Antibody variants against a ubiquitin Mut7-C domain-containing protein

The target sequence, from an Anaerolineae ubiquitin Mut7-C domain-containing protein: MVEVRVFGALWEHLEPRLELDLERCDVSVADLIARLGIDPAEVGIVTVDGRQSNFDKFVPASCRVCIFPLMSGG

The starting antibody Fv: VH: QVQLVQSGAEVKKPGASVKVSCKASGYTFTDYAMHWVRQAPGQGLEWMGRIDSDDGETKYAPRLQDRVTMTRDTSTSTVYMELSSLRSEDTAVYYCARLDPYKPAYWGQGTTVTVSS VL: DVVMTQSPLSLPVTLGQPASISCKSSQSLEDDNIPILLNWFQQRPGQSPRRLIYWASTLDSGVPDRFSGSGSGTDFTLKISRVEAEDVGVYYCMQRYQVPHTFGQGTRLEIK

Modelled complex:
Amino acid sequence: MVEVRVFGALWEHLEPRLELDLERCDVSVADLIARLGIDPAEVGIVTVDGRQSNFDKFVPASCRVCIFPLMSGG
Amino acid sequence: QVQLVQSGAEVKKPGASVKVSCKASGYTFTDYAMHWVRQAPGQGLEWMGRIDSDDGETKYAPRLQDRVTMTRDTSTSTVYMELSSLRSEDTAVYYCARLDPYKPAYWGQGTTVTVSS
Amino acid sequence: DVVMTQSPLSLPVTLGQPASISCKSSQSLEDDNIPILLNWFQQRPGQSPRRLIYWASTLDSGVPDRFSGSGSGTDFTLKISRVEAEDVGVYYCMQRYQVPHTFGQGTRLEIK
Repeated sequence: MVEVRVFGALWEHLEPRLELDLERCDVSVADLIARLGIDPAEVGIVTVDGRQSNFDKFVPASCRVCIFPLMSGG
Repeated sequence: QVQLVQSGAEVKKPGASVKVSCKASGYTFTDYAMHWVRQAPGQGLEWMGRIDSDDGETKYAPRLQDRVTMTRDTSTSTVYMELSSLRSEDTAVYYCARLDPYKPAYWGQGTTVTVSS
Repeated sequence: DVVMTQSPLSLPVTLGQPASISCKSSQSLEDDNIPILLNWFQQRPGQSPRRLIYWASTLDSGVPDRFSGSGSGTDFTLKISRVEAEDVGVYYCMQRYQVPHTFGQGTRLEIK
């Protein structure tokens, strides 16, 4: 199971925590961001199991993905 | 400007190995995965696998996994695809490609590998 | 493996007319947890492939808006609203929902 946590005031109307079954899928961080309806320009950092990750990283079938907004606003 | 430049054509005998290079420029190499896709003469496209350039983690097509190895060298921004135990059906044009959803897609120029006795 | 089946395999079209290419997958590409991981590629004669569409309907950067993609489940369509001479080539759908990623057989578009 992949646990996705979304942080930030801009995204308070989104589900803040999701559990996804991605075991049979070959998905990237970018695919998750799109699934959540998040504008990639608003993303500050993404972590996968606590390690900073690029959008093109493929997501392990069992991990925690945390999505944080840009901190400075610009 | 983004470029993917592949090594030159190869002629090999059955049972040999081939190693094709793909040198990336114009972007941060470690931010993107690289895919390998081949095309036999007059045929369609076949996905071979991908490599994450930052840590070298790979995913291969199961039908090729026993014969294919993908590696990268971050100091030269180059990915490599090595195919062993070559057969005549491995005759194809081999492409590297950057195919990420949020960024433009780019393809190498292709490398022709001919396997003949 | 997910089998991708394209139709037609050969598509002669008059310049300026619309074209439509069908792609069917052997299993659903829909998953509530992710977008539809279906791409469309164009390969002009003698050239490397070029991605046109990702996530079934999102145009890649630099692709003219006369191209569009649609579909869901197992049925997907690439449309060209007005075919131009530079559209001659072979078009492939590809799923990346499961490993191995797989392409359709290709649809050869020609000007008649």

The site on the target includes a helical stretch bearing A30, D31, A34 and R35, a loop through C25 and D26, and another loop running from N54 to F58. Antibody residues are labelled heavy or light, and numbering is sequential along each chain. All structures and binding outcomes here are computed predictions, not laboratory measurements. Each design adds a mutation to the template, the best design so far, and is ranked against it.

Light V99→Y, in CDR-L3, ranks about the same as the start and is not kept. Tyrosine rests against target D26 as valine does and adds a hydrogen bond to it. Elsewhere, light R96 gains a bond to that residue's backbone, while backbone bonds from light N33 and Y97 disappear, so gains and losses may cancel.

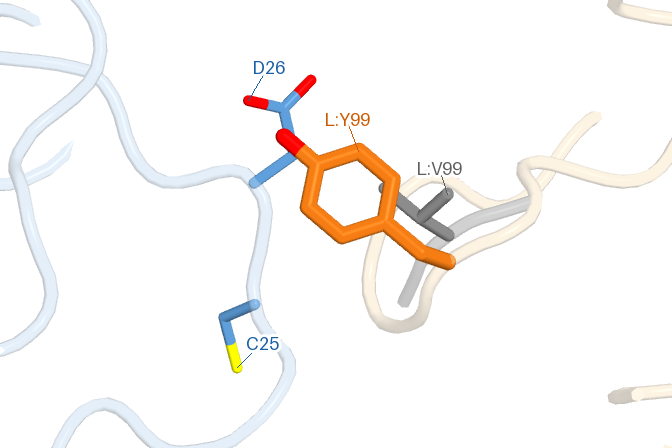
Light V99→Y beside target C25 and D26, with the old side chain gray, the new one orange and target residues blue. Each close-up shows one of several predicted models, with close polar atoms joined by dashes; only those that persist from model to model count as bonds in the text.

Light Y97→L, in the same loop, ranks better and becomes the template. Both residues lie against target C25 and form a backbone-to-backbone hydrogen bond with target D26. The aromatic ring appears dispensable, but the contacts do not explain the gain.

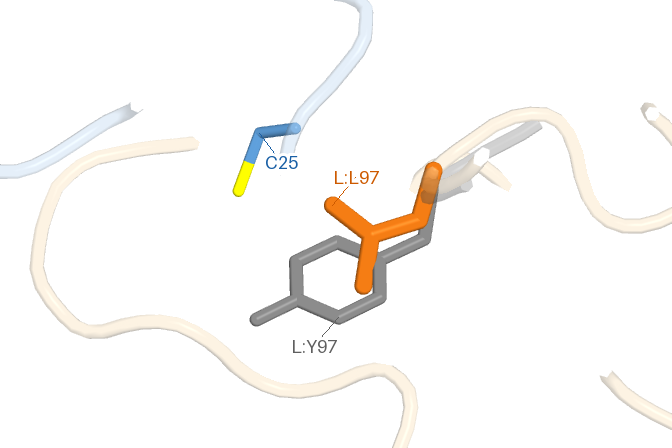
Light Y97→L beside target C25.

With heavy A33→K, in CDR-H1, the design ranks worse, so alanine stays. Lysine keeps the backbone hydrogen bond to target D56 and adds a bond to that residue's backbone, but gives up contact with target F58. A long, charged side chain probably fits poorly beside this ring.

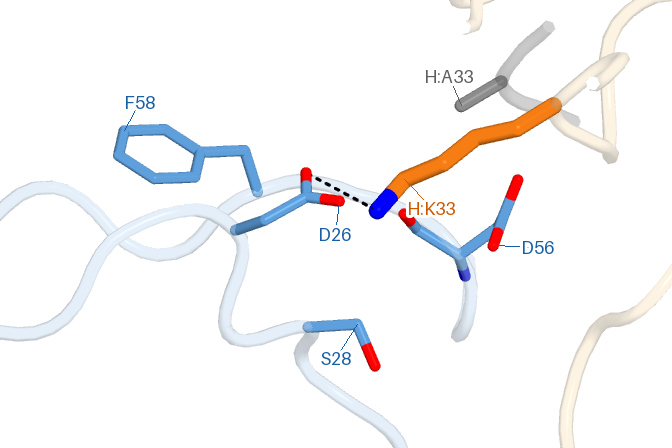
Heavy A33→K with target D26, S28, D56 and F58.

Heavy R50→Y, in CDR-H2, ranks far worse and is dropped. Arginine forms a salt bridge with target D26 and leans on target F58. The tyrosine design cannot be placed reliably on the target, so its contacts are unknown, though the lost charge pairing plausibly contributes.

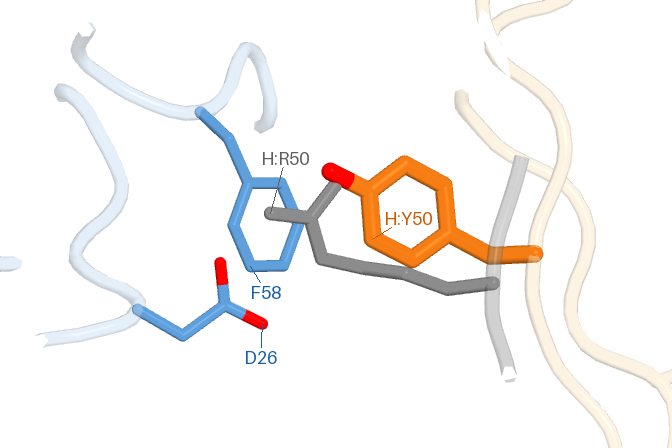
Heavy R50→Y with target D26 and F58.

Light D32→E, in CDR-L1, leaves the ranking about level, and the template stands. Either residue hydrogen-bonds to target R35 through its own backbone, which a longer side chain need not disturb.

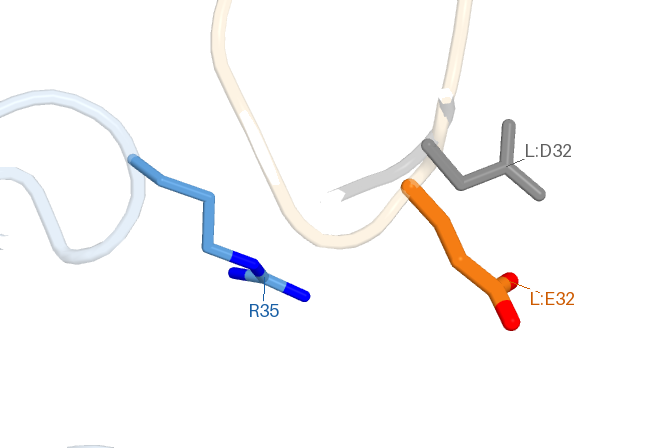
Light D32→E beside target R35.

The design carrying heavy R50→N ranks worse and is set aside. Short, neutral asparagine only grazes target D26 and F58, and light I34 also loses touch with target C25. Taken with the tyrosine result, this suggests that the position needs arginine's combination of reach and positive charge.

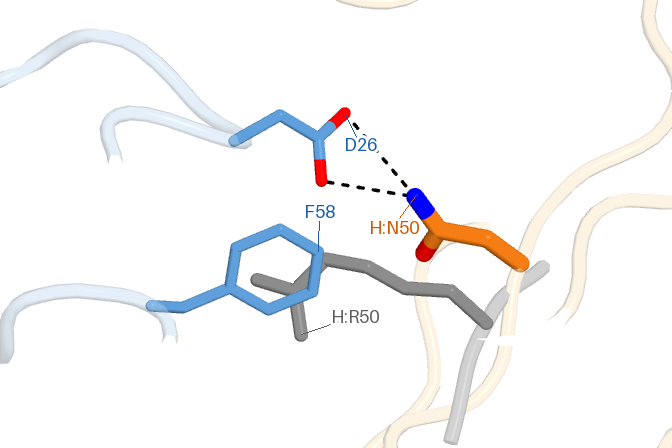
Heavy R50→N with target D26 and F58.

Light D31→Q, in CDR-L1, ranks alongside the template and is not adopted. Aspartate hardly reaches target D21 and C25, whereas glutamine bonds to the backbone of the former and sits against the latter. This may be offset as light D32 loses its bond to target R35 and light I34 leaves target C25.

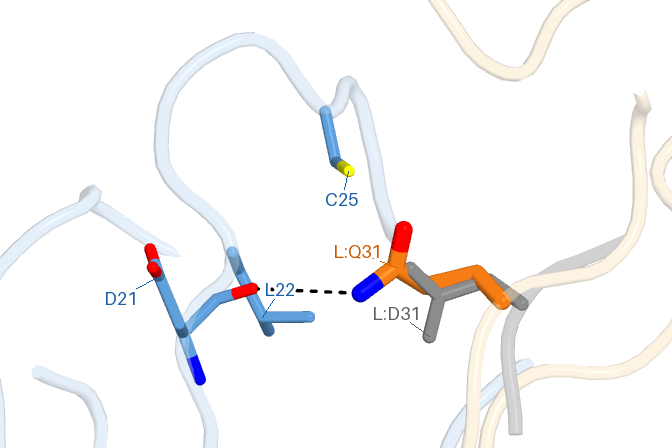
Light D31→Q near target D21, L22 and C25.

Heavy D54→N, in CDR-H2, ranks worse, so aspartate remains. Its salt bridge with target K57 gives way to no lasting contact. Because asparagine has nearly the same shape, the missing charge is the likely cause.

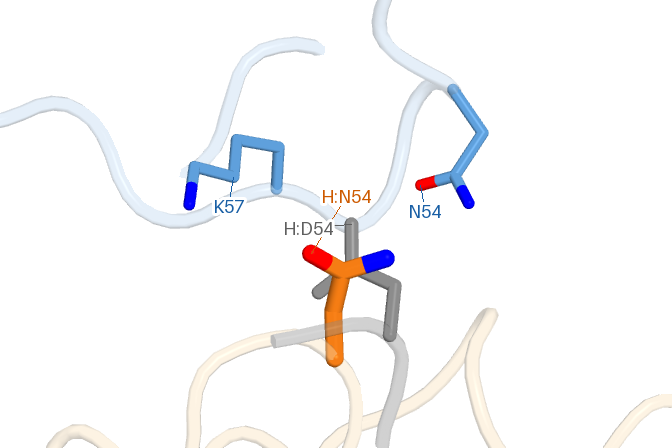
Heavy D54→N near target N54 and K57.

Light I34→W, in CDR-L1, makes little difference to the ranking and is not kept. Isoleucine touches target C25 and V27, while tryptophan spreads over target L20, L22, V27, D31, L32 and R35. Light P35 gains contact with target A34, and light N33 loses target L20. Covering more surface does not necessarily improve a design.

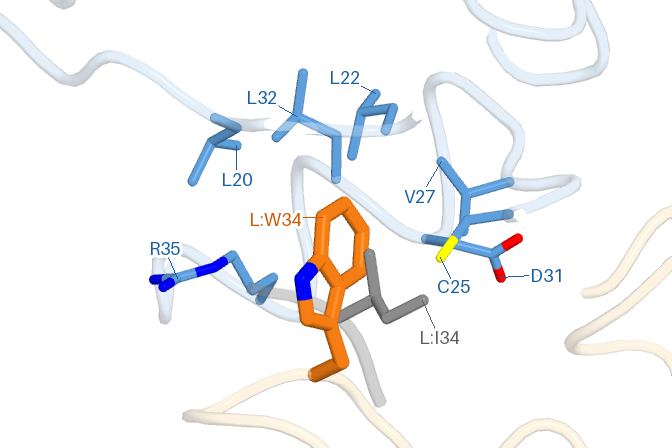
Light I34→W among target L20, L22, C25, V27, D31, L32 and R35.

After light L37→H, also in CDR-L1, the design ranks worse, and leucine stays. Histidine keeps the contact with target D31 and adds a hydrogen bond, so the contacts alone do not explain the drop. Burying a polar ring may cost more than the bond returns.

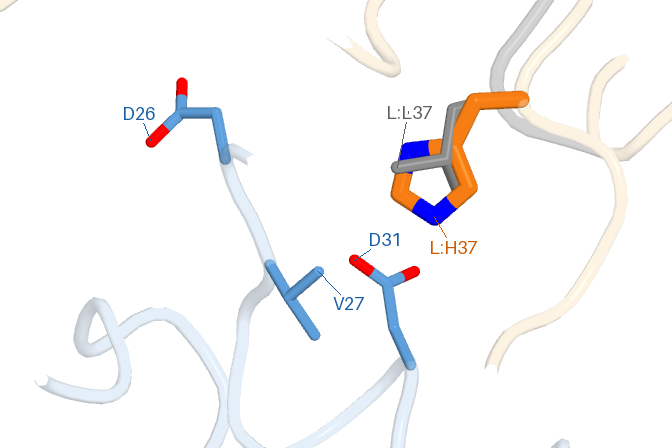
Light L37→H with target D26, V27 and D31.

Heavy P101→D, in CDR-H3, ranks worse and is discarded. Proline sits against target A30, whereas aspartate brings a negative charge close to target D31. Heavy Y102 also loses target A30, although light R96 gains a bond to the target D26 backbone. Repulsion and lost nonpolar contact probably both count.

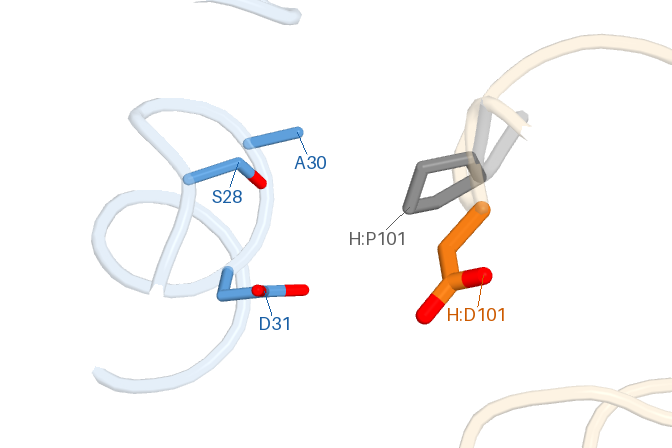
Heavy P101→D near target S28, A30 and D31.

The ranking holds about steady with heavy D55→Y, in CDR-H2, and the template is unchanged. A salt bridge with target K57 is exchanged for contact with target R51. Either the new contact compensates or this bridge contributes little.

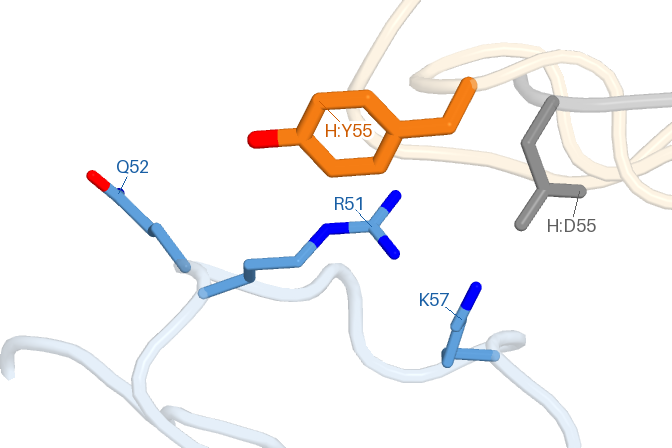
Heavy D55→Y near target R51, Q52 and K57.

Heavy A33→T ranks better and joins light L97 in the template. Where alanine bonds to target D56 through its own backbone, threonine bonds to the backbone of that target residue. Unlike lysine, it also stays against target F58, which suggests that a compact polar side chain suits this spot. The gain comes even though heavy D54 loses its salt bridge with target K57.

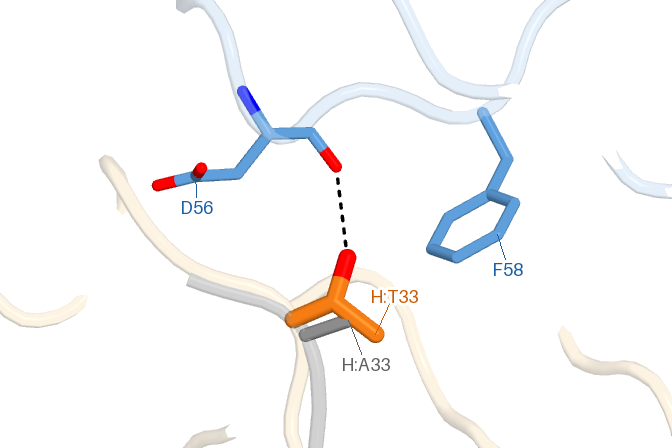
Heavy A33→T beside target D56 and F58.

Heavy Y32→A, in CDR-H1, ranks much like the new template and is not carried forward. Here tyrosine only brushes target D56, and alanine makes a backbone hydrogen bond to it. The ring seems to add little.

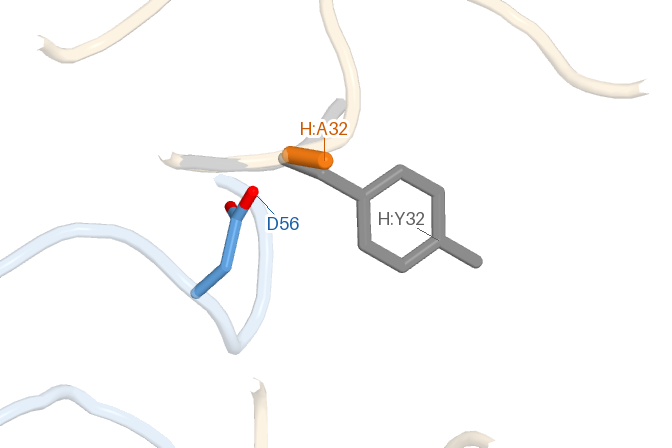
Heavy Y32→A beside target D56.

With heavy D52→K, in CDR-H2, the design ranks far worse and is rejected. The salt bridge with target K57 disappears, and the new lysine lies against target F58. The interface rearranges: heavy T33 loses its bond to the target D56 backbone, heavy R50 leaves target F58, and heavy D55 parts from target K57. New contacts, including a bridge from heavy K59 to target D26, do not compensate. Repulsion from target K57 plausibly drives the shift.

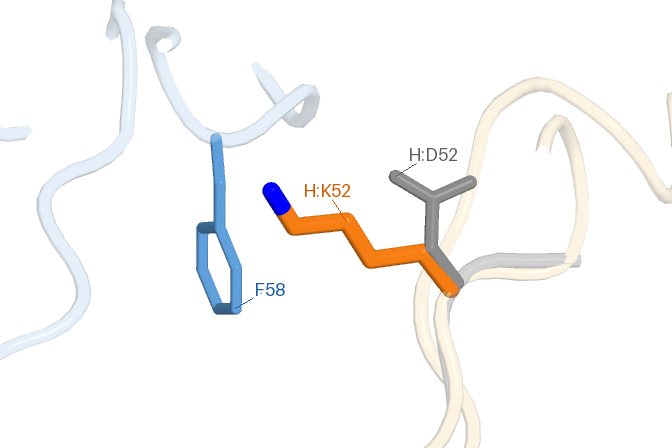
Heavy D52→K beside target F58, with the old binder laid onto the new pose.

Heavy D100→A, in CDR-H3, ranks better and enters the template. Aspartate presses a negative charge against target D56, and alanine keeps the contact without the charge, probably relieving repulsion. Heavy T30 gains a backbone bond to target N54, while light D32 gains a salt bridge with target R35 and contact with target L20. Light N33 and P35 lose contact with target L20 and D31, respectively.

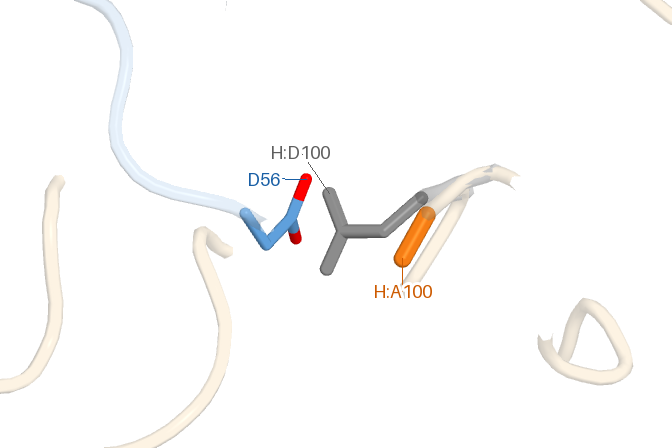
Heavy D100→A beside target D56.

Heavy D55→G ranks about the same, and aspartate is retained. In this template it forms salt bridges with target R51 and K57, while glycine makes no persistent contact. As with tyrosine, removing this charge appears to cost little.

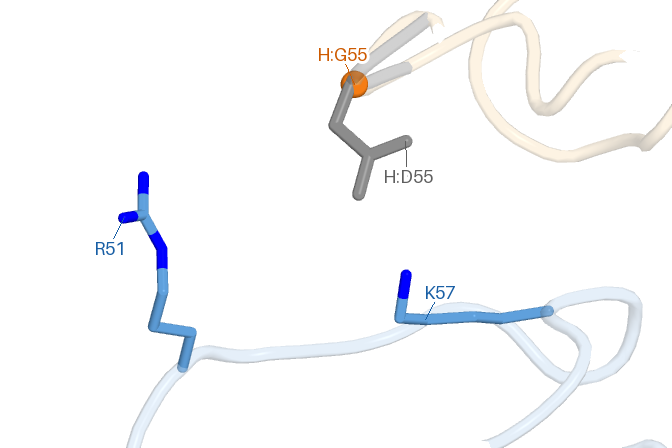
Heavy D55→G near target R51 and K57.

The best design overall combines light Y97→L, heavy A33→T and heavy D100→A. It ranks far better than the start, and its interface is predicted with confidence.

Its sequence: VH: QVQLVQSGAEVKKPGASVKVSCKASGYTFTDYTMHWVRQAPGQGLEWMGRIDSDDGETKYAPRLQDRVTMTRDTSTSTVYMELSSLRSEDTAVYYCARLAPYKPAYWGQGTTVTVSS VL: DVVMTQSPLSLPVTLGQPASISCKSSQSLEDDNIPILLNWFQQRPGQSPRRLIYWASTLDSGVPDRFSGSGSGTDFTLKISRVEAEDVGVYYCMQRLQVPHTFGQGTRLEIK

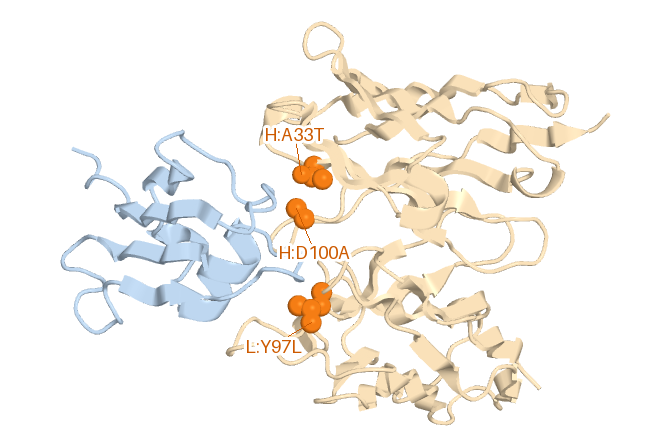
The final complex, with the target pale blue, the binder pale orange and side chains that differ from the start as orange spheres.

For this target, the predictions favor matching charges at particular positions: arginine at heavy 50 against target D26, and aspartate at heavy 52 against target K57. Aspartate is also preferred to asparagine at heavy 54, although its bridge is absent from the final model. Around target D56 and F58, they favor compact, uncharged residues, with threonine at heavy 33 and alanine at heavy 100.

Nonpolar side chains are favored at heavy P101 and light L37 against the helix, and leucine at light 97 against target C25. Heavy Y102 and light W55, R96 and H101 also support the modelled interface, though no mutation tests them. Heavy 32 and 55 and light 31, 32, 34 and 99 tolerate the replacements tried.

The predictions argue against acids beside target D31 or D56, lysine at heavy 33 or 52, and giving up the arginine at heavy 50. An extra hydrogen bond or a larger side chain is not enough by itself to improve predicted binding.